Client: My target is a DUF3846 domain-containing protein from Streptomycetaceae.

Target sequence: MTITPSALLITPEADVVPVDLPVGSGDRLTVMYAVIRCRSVDVVALTDRLDMWLDDEGLYTQPVNLVATALARRFGRTYQAYHGPVLLTGGADEEGETVPLSKDKVLALLASLMDL

Starting nanobody: QVQLQESGGGLVQAGGSLRLSCAASGRSLSNYKVGWFRQAPGKEREFVAAISVRTGITKYVDSVKGRFTISRDNSKNTVYLEMNSLKPEDTAVYYCGADTSAIFSRFGVGTVDYWGQGTQVTVSS

A model of the two together, with the target as the first chain:
């Protein structure tokens, strides 16, 4: 079974797209660069179990992501807007590696995004 | 809820080296941006170097590029600043600062949520 865990991409056009991330950290980072369309990613922790990945330079080069910004505000991140495509993943494990979103978390996020 | 403790400061001759440590307790730094900042007498606290602990990406103020190196050891929940080729102008109290909210490109003095107590670095000529 090669099913990889889930992540959710939120585009500045408000599309929500499931993304399968590969297991290895190098391969995972390569996919993140491709779906976010950036050369330098950054991460913002919304909770211990929910991370937002985005273009580190997107503030200067990308349109505001209104959906991702609104979602971040629900988690208390109220002082800045977020720009460009945003990839939602689980948090970090004990080794600092990205944990995938569980199916239940994906469903909860989709419900939360419909309420924005 | 993260607590930060700096260590490794001291008195050193120009051209010398020091390694500062920022040890964290209470929470893992894995989701934090962590930076080193310094404040000389009569001046504002200024950015020196930062690392996104999760990604390993670093940035530095121009005046320290090539001389200072920021790094992390996740197993010790600690961030380091290796300072080489020290100059009298590097004399300051060095603070460790951390935040989870800011994107790395905006991480700086104004976005730090948690500060350490500071460690004195004095570089004599």
């Amino acid at each position: 079974m090669t099913i990889t865990p889930s992540a959710l991409l939120i585009t500045p056009e408000a599309d929500v797209v499931p993304v399968d991330l590969p297991v290895g950290s190098g391969d995972r980072l390569t996919v993140m660069y491709a779906v976010i369309r950036c050369r330098s990613v950054d991460v913002v922790a919304l909770t211990d179990r929910l991370d937002m990945w985005l273009d580190d330079e997107g503030l200067y080069t990308q349109p505001v992501n209104l959906v991702a910004t609104a979602l971040a505000r629900r988690f208390g991140r109220t002082y800045q807007a977020y720009h460009g495509p945003v990839l939602l993943t689980g948090g970090a494990d004990e080794e600092g590696e990205t944990v995938p979103l569980s199916k239940d978390k994906v469903l909860a996020l989709l419900a939360s995004l419909m309420d924005l | 809820q993260v607590q930060l403790q700096e260590s490794g400061g001291g008195l050193v001759q120009a051209g010398g080296s020091l390694r500062l440590s920022c040890a964290a307790s209470g929470r893992s730094l894995s989701n934090y941006k962590v930076g080193w900042f310094r404040q000389a007498p009569g001046k504002e606290r200024e950015f020196v170097a930062a690392i996104s602990v999760r990604t390993g990406i670093t940035k530095y103020v121009d005046s320290v590029k090539g001389r200072f190196t920021i790094s992390r050891d996740n197993s010790k929940n600690t961030v380091y600043l290796e300072m080489n080729s020290l100059k009298p102008e590097d004399t300051a109290v060095y603070y460790c600062g951390a935040d989870t909210s800011a994107i790395f490109s905006r991480f700086g003095v104004g976005t730090v949520d948690y500060w350490g107590q500071g460690t004195q670095v004095t570089v004599s000529s």

How does the nanobody sit on it?

Consultant: The structures and outcomes here are computed, not measured, and real binding may differ. Numbering runs sequentially along each chain, without an antibody scheme.

In the binder's CDR1, Arg27 forms a salt bridge with target Asp48, and Lys33 with target Asp42. In CDR2, Arg54 pairs with target Asp51 and lies against Trp53. In CDR3, Ile103 rests on target Leu54 and Tyr82, and Arg106 on target Leu59.

Client: What does the first trial, F104H in CDR3, do?

Consultant: Predicted binding is reduced, so the start remains the working design. Phe104 hydrogen-bonds through its backbone to target Asp42, whereas the histidine variant cannot be placed reliably. Histidine has the same backbone, so the phenyl ring may help position the loop.

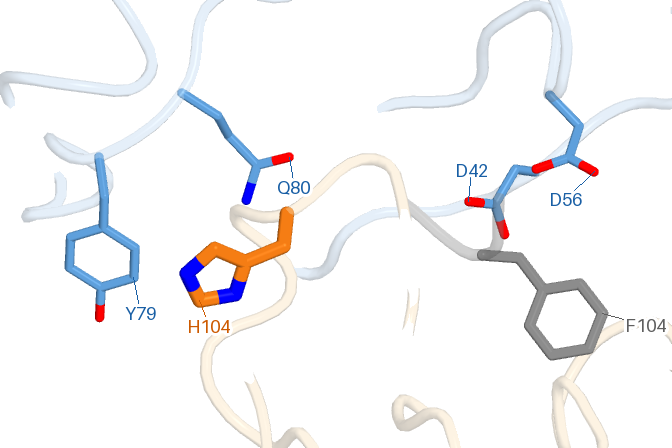
F104H laid onto the earlier design's pose, with the old side chain gray, the new one orange, and target Asp42, Asp56, Tyr79 and Gln80 blue. Here and below, any dashes link polar atoms that lie close in one sampled model; the discussion ignores those that don't recur across predictions.

Client: And N31R/A102G, in CDR1 and CDR3?

Consultant: The pair comes out ahead in the prediction and is carried forward. Asn31 rested on target Ala45; Arg31 forms a salt bridge with target Asp51, lies against Asp48 and hydrogen-bonds to the Thr47 backbone. Binder position 102 only grazes the target either way, and Ser101 loses its backbone bond to target Gln80. A long cation suits this acidic patch, although the trial cannot separate the substitutions.

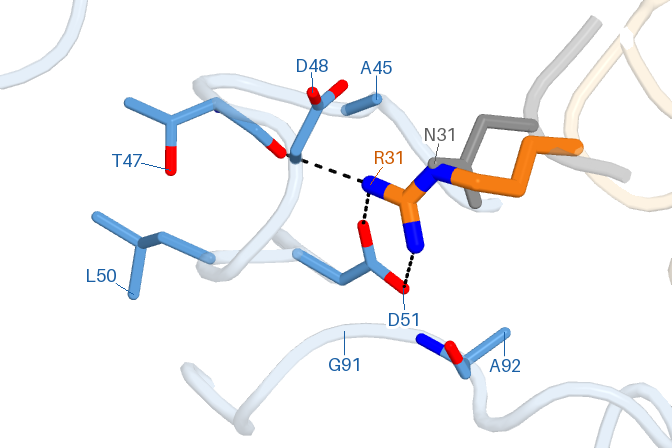
N31R among target Ala45, Thr47, Asp48 and Asp51.

Client: What about R31K/R106Y?

Consultant: The predicted effect is negative, and both arginines stay. Arg31 engaged target Asp51 and Arg106 touched target Leu59, but the variant has no dependable placement to compare. Lysine's shorter reach or the charge lost from CDR3 could be responsible.

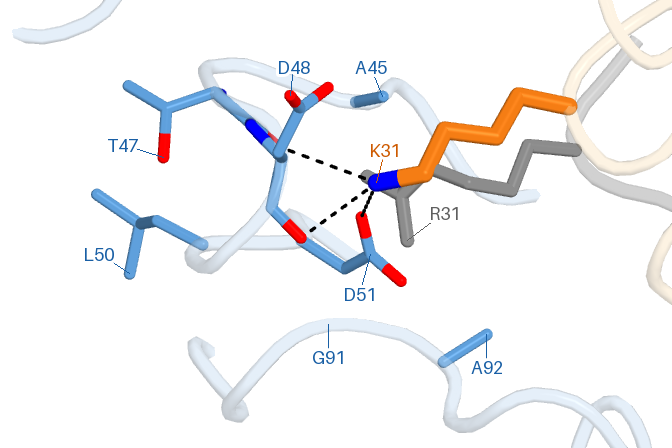
R31K beside target Thr47, Asp48 and Asp51.

Client: How does F104D fare?

Consultant: It is predicted to weaken binding greatly, so Phe104 remains. The pose becomes uncertain, and with it the backbone bond to target Asp42. Aspartate removes the ring and brings negative charge toward an acidic surface, which probably repels it.

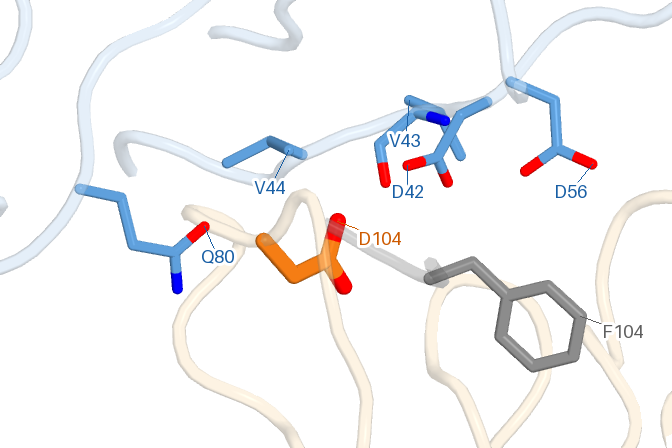
F104D laid onto the earlier design's pose, near target Asp42, Asp56 and Gln80.

Client: What happens with K33H in CDR1?

Consultant: Predicted binding is sharply reduced, and Lys33 is retained. Lysine pairs with target Asp42 and hydrogen-bonds to the Val43 backbone, while histidine yields no trustworthy complex. Shorter and mostly neutral, it presumably cannot do the same work.

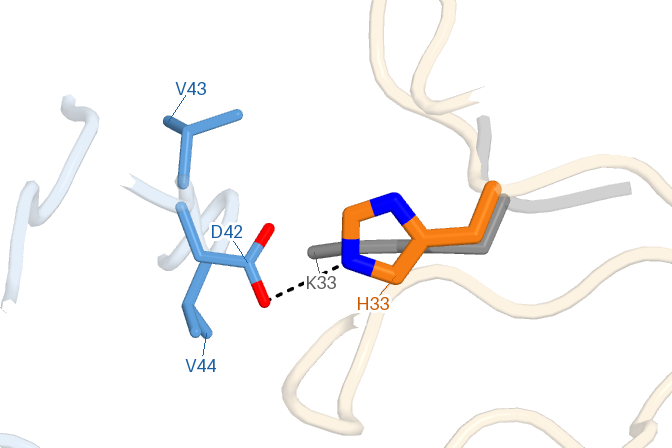
K33H with target Asp42, Val43 and Val44.

Client: And S52L in CDR2?

Consultant: Predicted binding is improved, and Leu52 joins the working design. Ser52 had no consistent contact, whereas leucine lies against target Asp42 and Val43, apparently filling spare room. Binder Ile57 also gains contact with target Val41, and Ile103 with target Gln80.

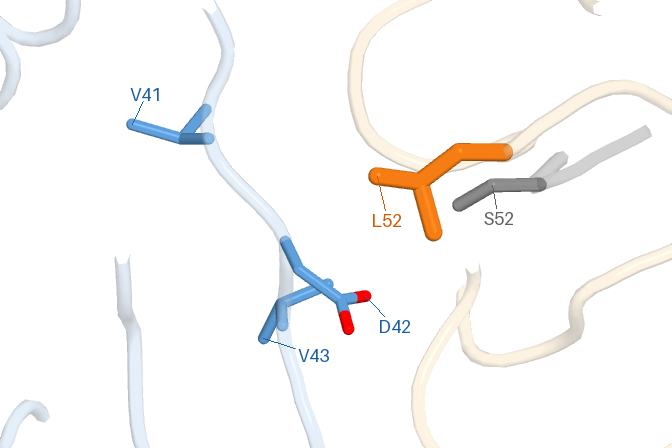
S52L next to target Val41, Asp42 and Val43.

Client: What does R31N/R106Y give?

Consultant: It comes out far behind in the prediction and is dropped. Asn31 merely brushes target Ala45 and Asp51, giving up arginine's salt bridge and hydrogen bond. Tyr106 meets target Leu59 as arginine did, though binder Ile103 loses that contact. Ser105 gains hydrogen bonds to target Asp56, evidently too little to compensate. The lost charge pairing is a plausible cause.

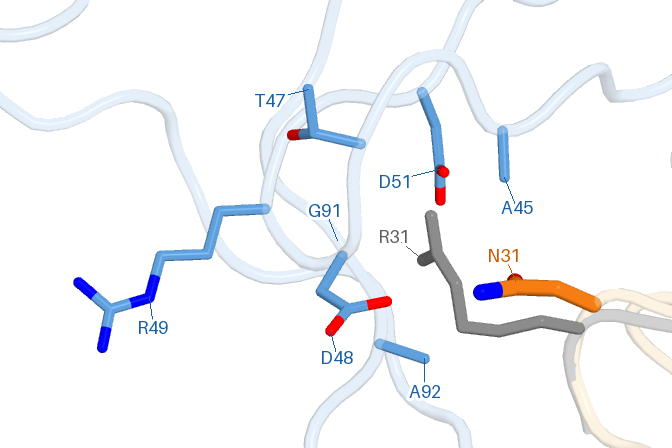
R31N facing target Ala45, Thr47, Asp48 and Asp51.

Client: How about R31L/R54Q, across CDR1 and CDR2?

Consultant: The predicted effect is strongly negative, so neither is kept. Both arginines paired with target Asp51. Arg54 also lay against target Val43, Trp53 and Ala92, and hydrogen-bonded to Thr98 and the Gly96 backbone. With neutral replacements no convincing pose emerges, perhaps because the aspartate loses both partners.

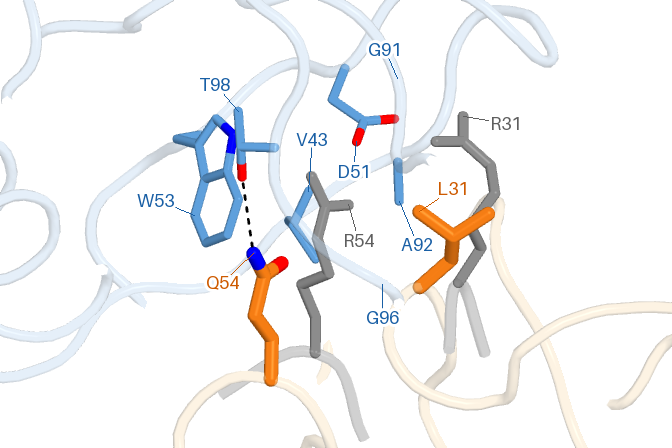
R31L/R54Q with target Val43, Asp51, Trp53 and Thr98.

Client: What comes of T55V/D99T, in CDR2 and CDR3?

Consultant: The pair is predicted to strengthen binding, and both are adopted. Thr55 touched target Trp53; Val55 reaches target Leu29 and Val41 as well. Exchanging a hydroxyl for a methyl suits that hydrophobic patch. Binder position 99 has no lasting contact before or after, though it could contribute indirectly.

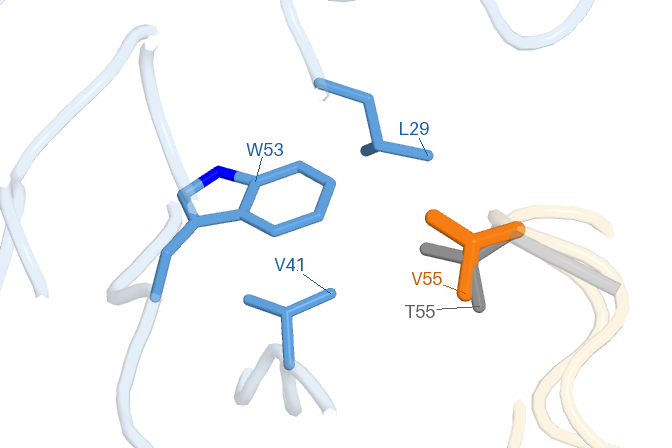
T55V beside target Leu29, Val41 and Trp53.

Client: And K33Y?

Consultant: It falls far behind in the prediction, leaving Lys33 in place. The variant cannot be positioned with confidence. Tyrosine is long and can donate a hydrogen bond, but cannot replace the salt bridge to target Asp42. Together with histidine, it suggests this site needs a positive charge on a slender side chain.

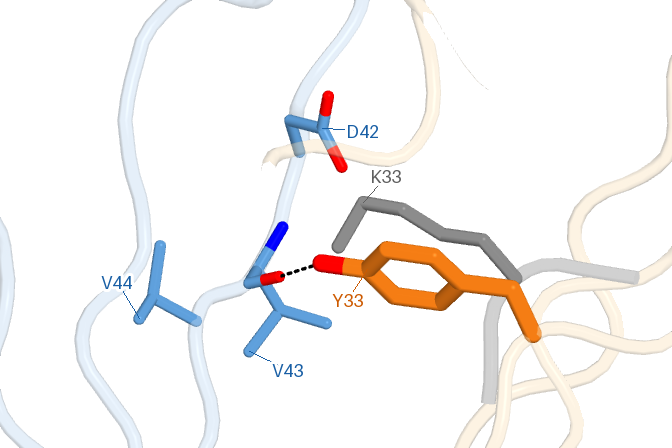
K33Y near target Asp42, Val43 and Val44.

Client: What is the outcome for V55S/S105I?

Consultant: Predicted binding is reduced, and the working design stands. Ser55 only skims target Val41, giving up valine's hydrophobic contacts. In CDR3, Ile105 trades serine's hydrogen bonds with target Asp56 for contact with Leu59 and Tyr60. Nearby, binder Ile57 shifts from target Val41 to Asp56, Phe104 leaves that aspartate, and Arg106 gains a hydrogen bond to target Gln80. Either substitution could account for the loss.

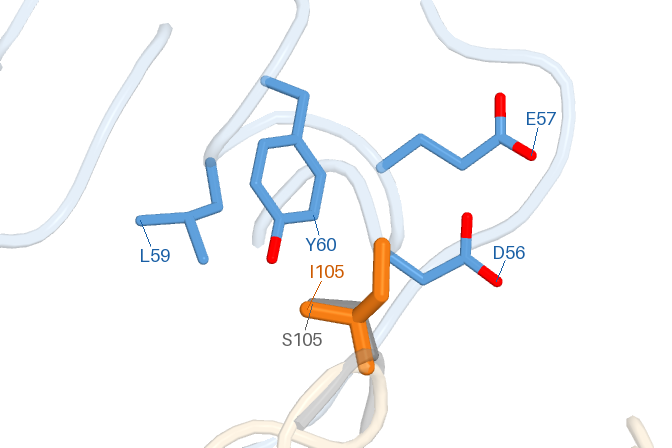
S105I among target Asp56, Glu57, Leu59 and Tyr60.

Client: How does T100L/R106Y do, with both in CDR3?

Consultant: It is predicted to weaken binding and is set aside. Thr100 made a backbone-to-backbone hydrogen bond with target Ala45, while Leu100 simply rests against it. Tyr106 keeps the contact with target Leu59, but binder Ile103 loses it, and Val55 leaves target Val41. The loop may sit less well, through either change.

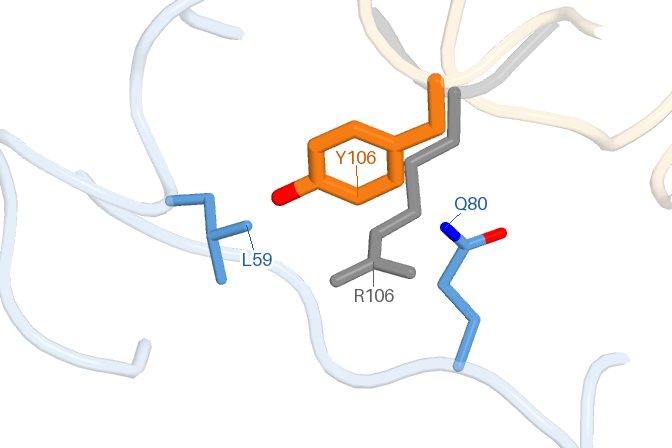
R106Y with target Leu59 and Gln80.

Client: What about R31K alone?

Consultant: The predicted effect is negative, so Arg31 stays. Lysine touches target Asp48 and bonds to its backbone, but lacks arginine's links to target Asp51, Thr47 and Ala92. Val55 also slips off target Val41. Since the charge is conserved, arginine's reach and broad guanidinium group seem to matter.

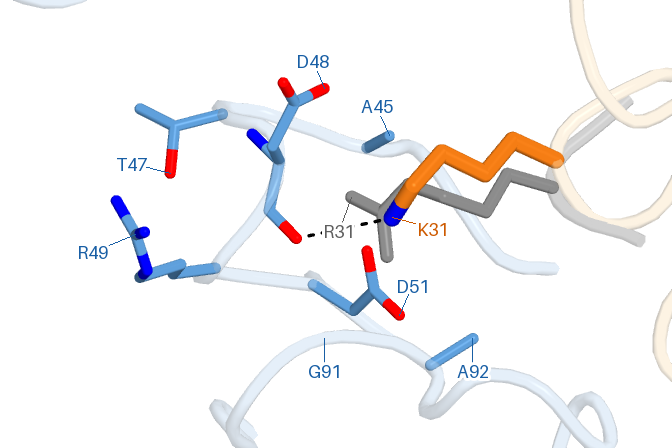
R31K among target Thr47, Asp48, Asp51 and Ala92.

Client: And T100Y?

Consultant: Predicted binding is essentially unchanged, and Thr100 is kept. Tyrosine replaces the backbone bond to target Ala45 with packing there and a hydrogen bond to Asp48, while Ser105 gains contact with target Asp56. However, binder Arg31, Val55 and Ile103 lose touch with target Ala92, Val41 and Leu59, respectively. The gains and losses may cancel.

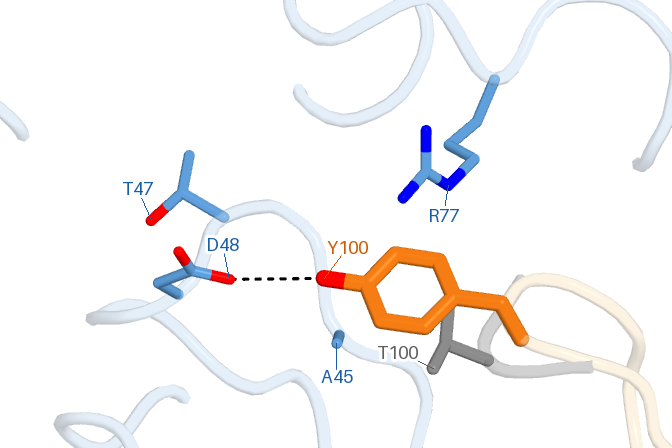
T100Y near target Ala45, Thr47, Asp48 and Arg77.

Client: What does S101R/G102A do in CDR3?

Consultant: Predicted binding is greatly reduced, and both are discarded. Ser101 lay against target Arg77, whereas Arg101 meets target Tyr79. Binder position 102 remains marginal, and Arg31 and Val55 lose target Ala92 and Val41, respectively. Repulsion from target Arg77 or a stiffer loop is possible, but the contacts do not explain so large a drop.

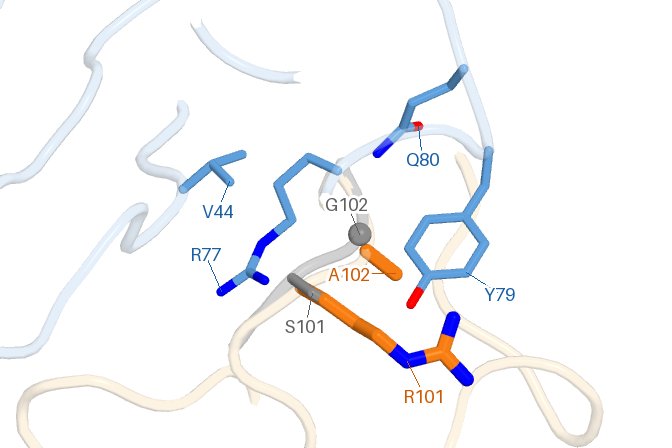
S101R/G102A with target Val44, Arg77, Tyr79 and Gln80.

Client: How about I57N in CDR2?

Consultant: The predicted effect is positive, and Asn57 enters the working design. Isoleucine leaned on target Val41; asparagine hydrogen-bonds to that residue's backbone and to target Ser40 and Asp56. An amide both donates and accepts hydrogen bonds, which appears to suit this polar edge. The gain comes despite Phe104 losing its packing, and Ser105 its own backbone's bond, with target Asp56.

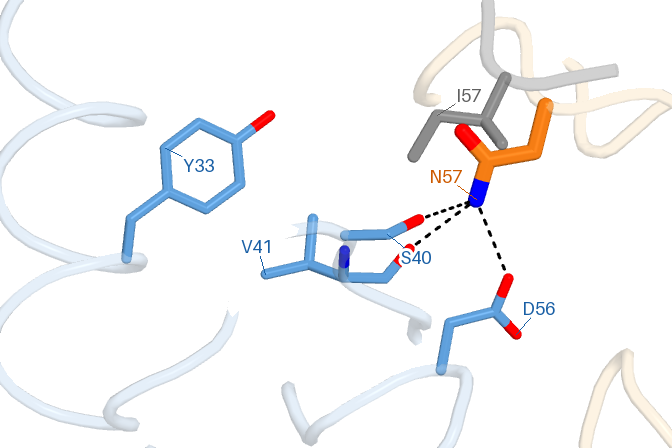
I57N beside target Tyr33, Ser40, Val41 and Asp56.

Client: What happens with R31N/N57L?

Consultant: This pair is predicted to weaken binding substantially and is not kept. Asn31 just grazes target Ala92, where arginine had salt bridges to target Asp48 and Asp51. Leu57 touches target Asp56, but its side chain cannot hydrogen-bond, and Val55 loses target Val41. Both polar networks disappear, so both substitutions probably contribute.

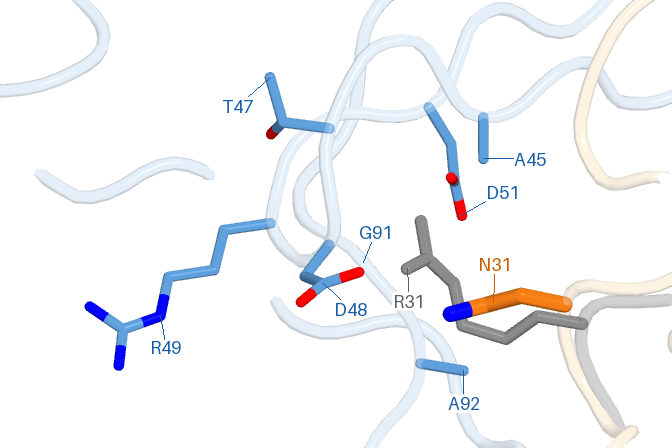
R31N with target Thr47, Asp48, Asp51 and Ala92.

Client: And L52K?

Consultant: In the prediction it comes out far behind, so Leu52 stays. Lysine keeps leucine's contact with target Asp42 and adds a salt bridge to Asp56 and a hydrogen bond to the Val41 backbone. Yet binder Asn57 loses its bonds to those same partners, and Val55 leaves target Val41. Lysine seems to displace its neighbours' interactions, costing more than it adds.

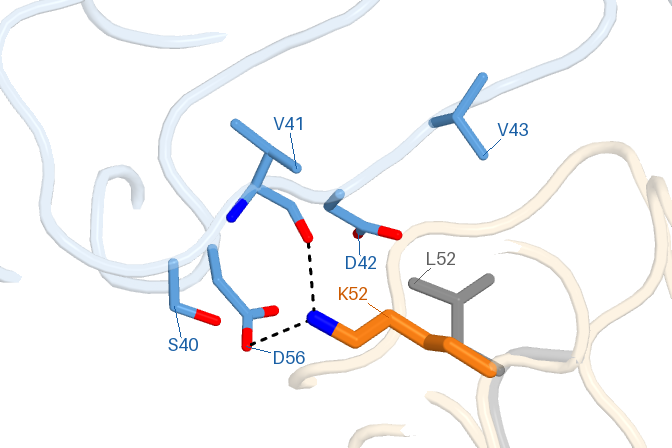
L52K among target Ser40, Val41, Asp42 and Asp56.

Client: Which design is best overall?

Consultant: The one carrying N31R/S52L/T55V/I57N/D99T/A102G. Its predicted binding is far better than the start's, and its interface is modelled with confidence.

Final sequence: QVQLQESGGGLVQAGGSLRLSCAASGRSLSRYKVGWFRQAPGKEREFVAAILVRVGNTKYVDSVKGRFTISRDNSKNTVYLEMNSLKPEDTAVYYCGATTSGIFSRFGVGTVDYWGQGTQVTVSS

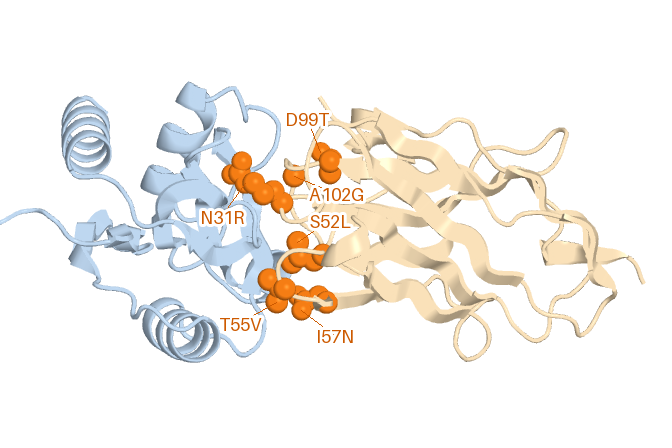
The whole final complex, with the target pale blue, the binder pale orange and the side chains that differ from the start as orange spheres.

Client: What does this target want from a binder?

Consultant: The predictions favor well-placed positive charges facing its aspartates: binder Arg31 at target Asp48 and Asp51, and Lys33 at target Asp42. Binder Arg27 and Arg54 extend that network, although neither is examined alone. In CDR2 they favor aliphatic side chains at 52 and, with less certainty, 55, beside a hydrogen-bonding amide at 57. In CDR3 they favor keeping Phe104 and the small Ser101 and Gly102 pair, with Ile103 lying across target Leu59, Gln80 and Tyr82.

They disfavor shortening Arg31, even to lysine, putting rings at binder position 33, and replacing Phe104 with histidine or aspartate. Tyr106 appears only in combinations that fall behind, so its own effect is unknown. They also caution against adding positive charge simply because the target surface is acidic: as Lys52 suggests, a new salt bridge can lower predicted binding when it takes a neighbour's partners.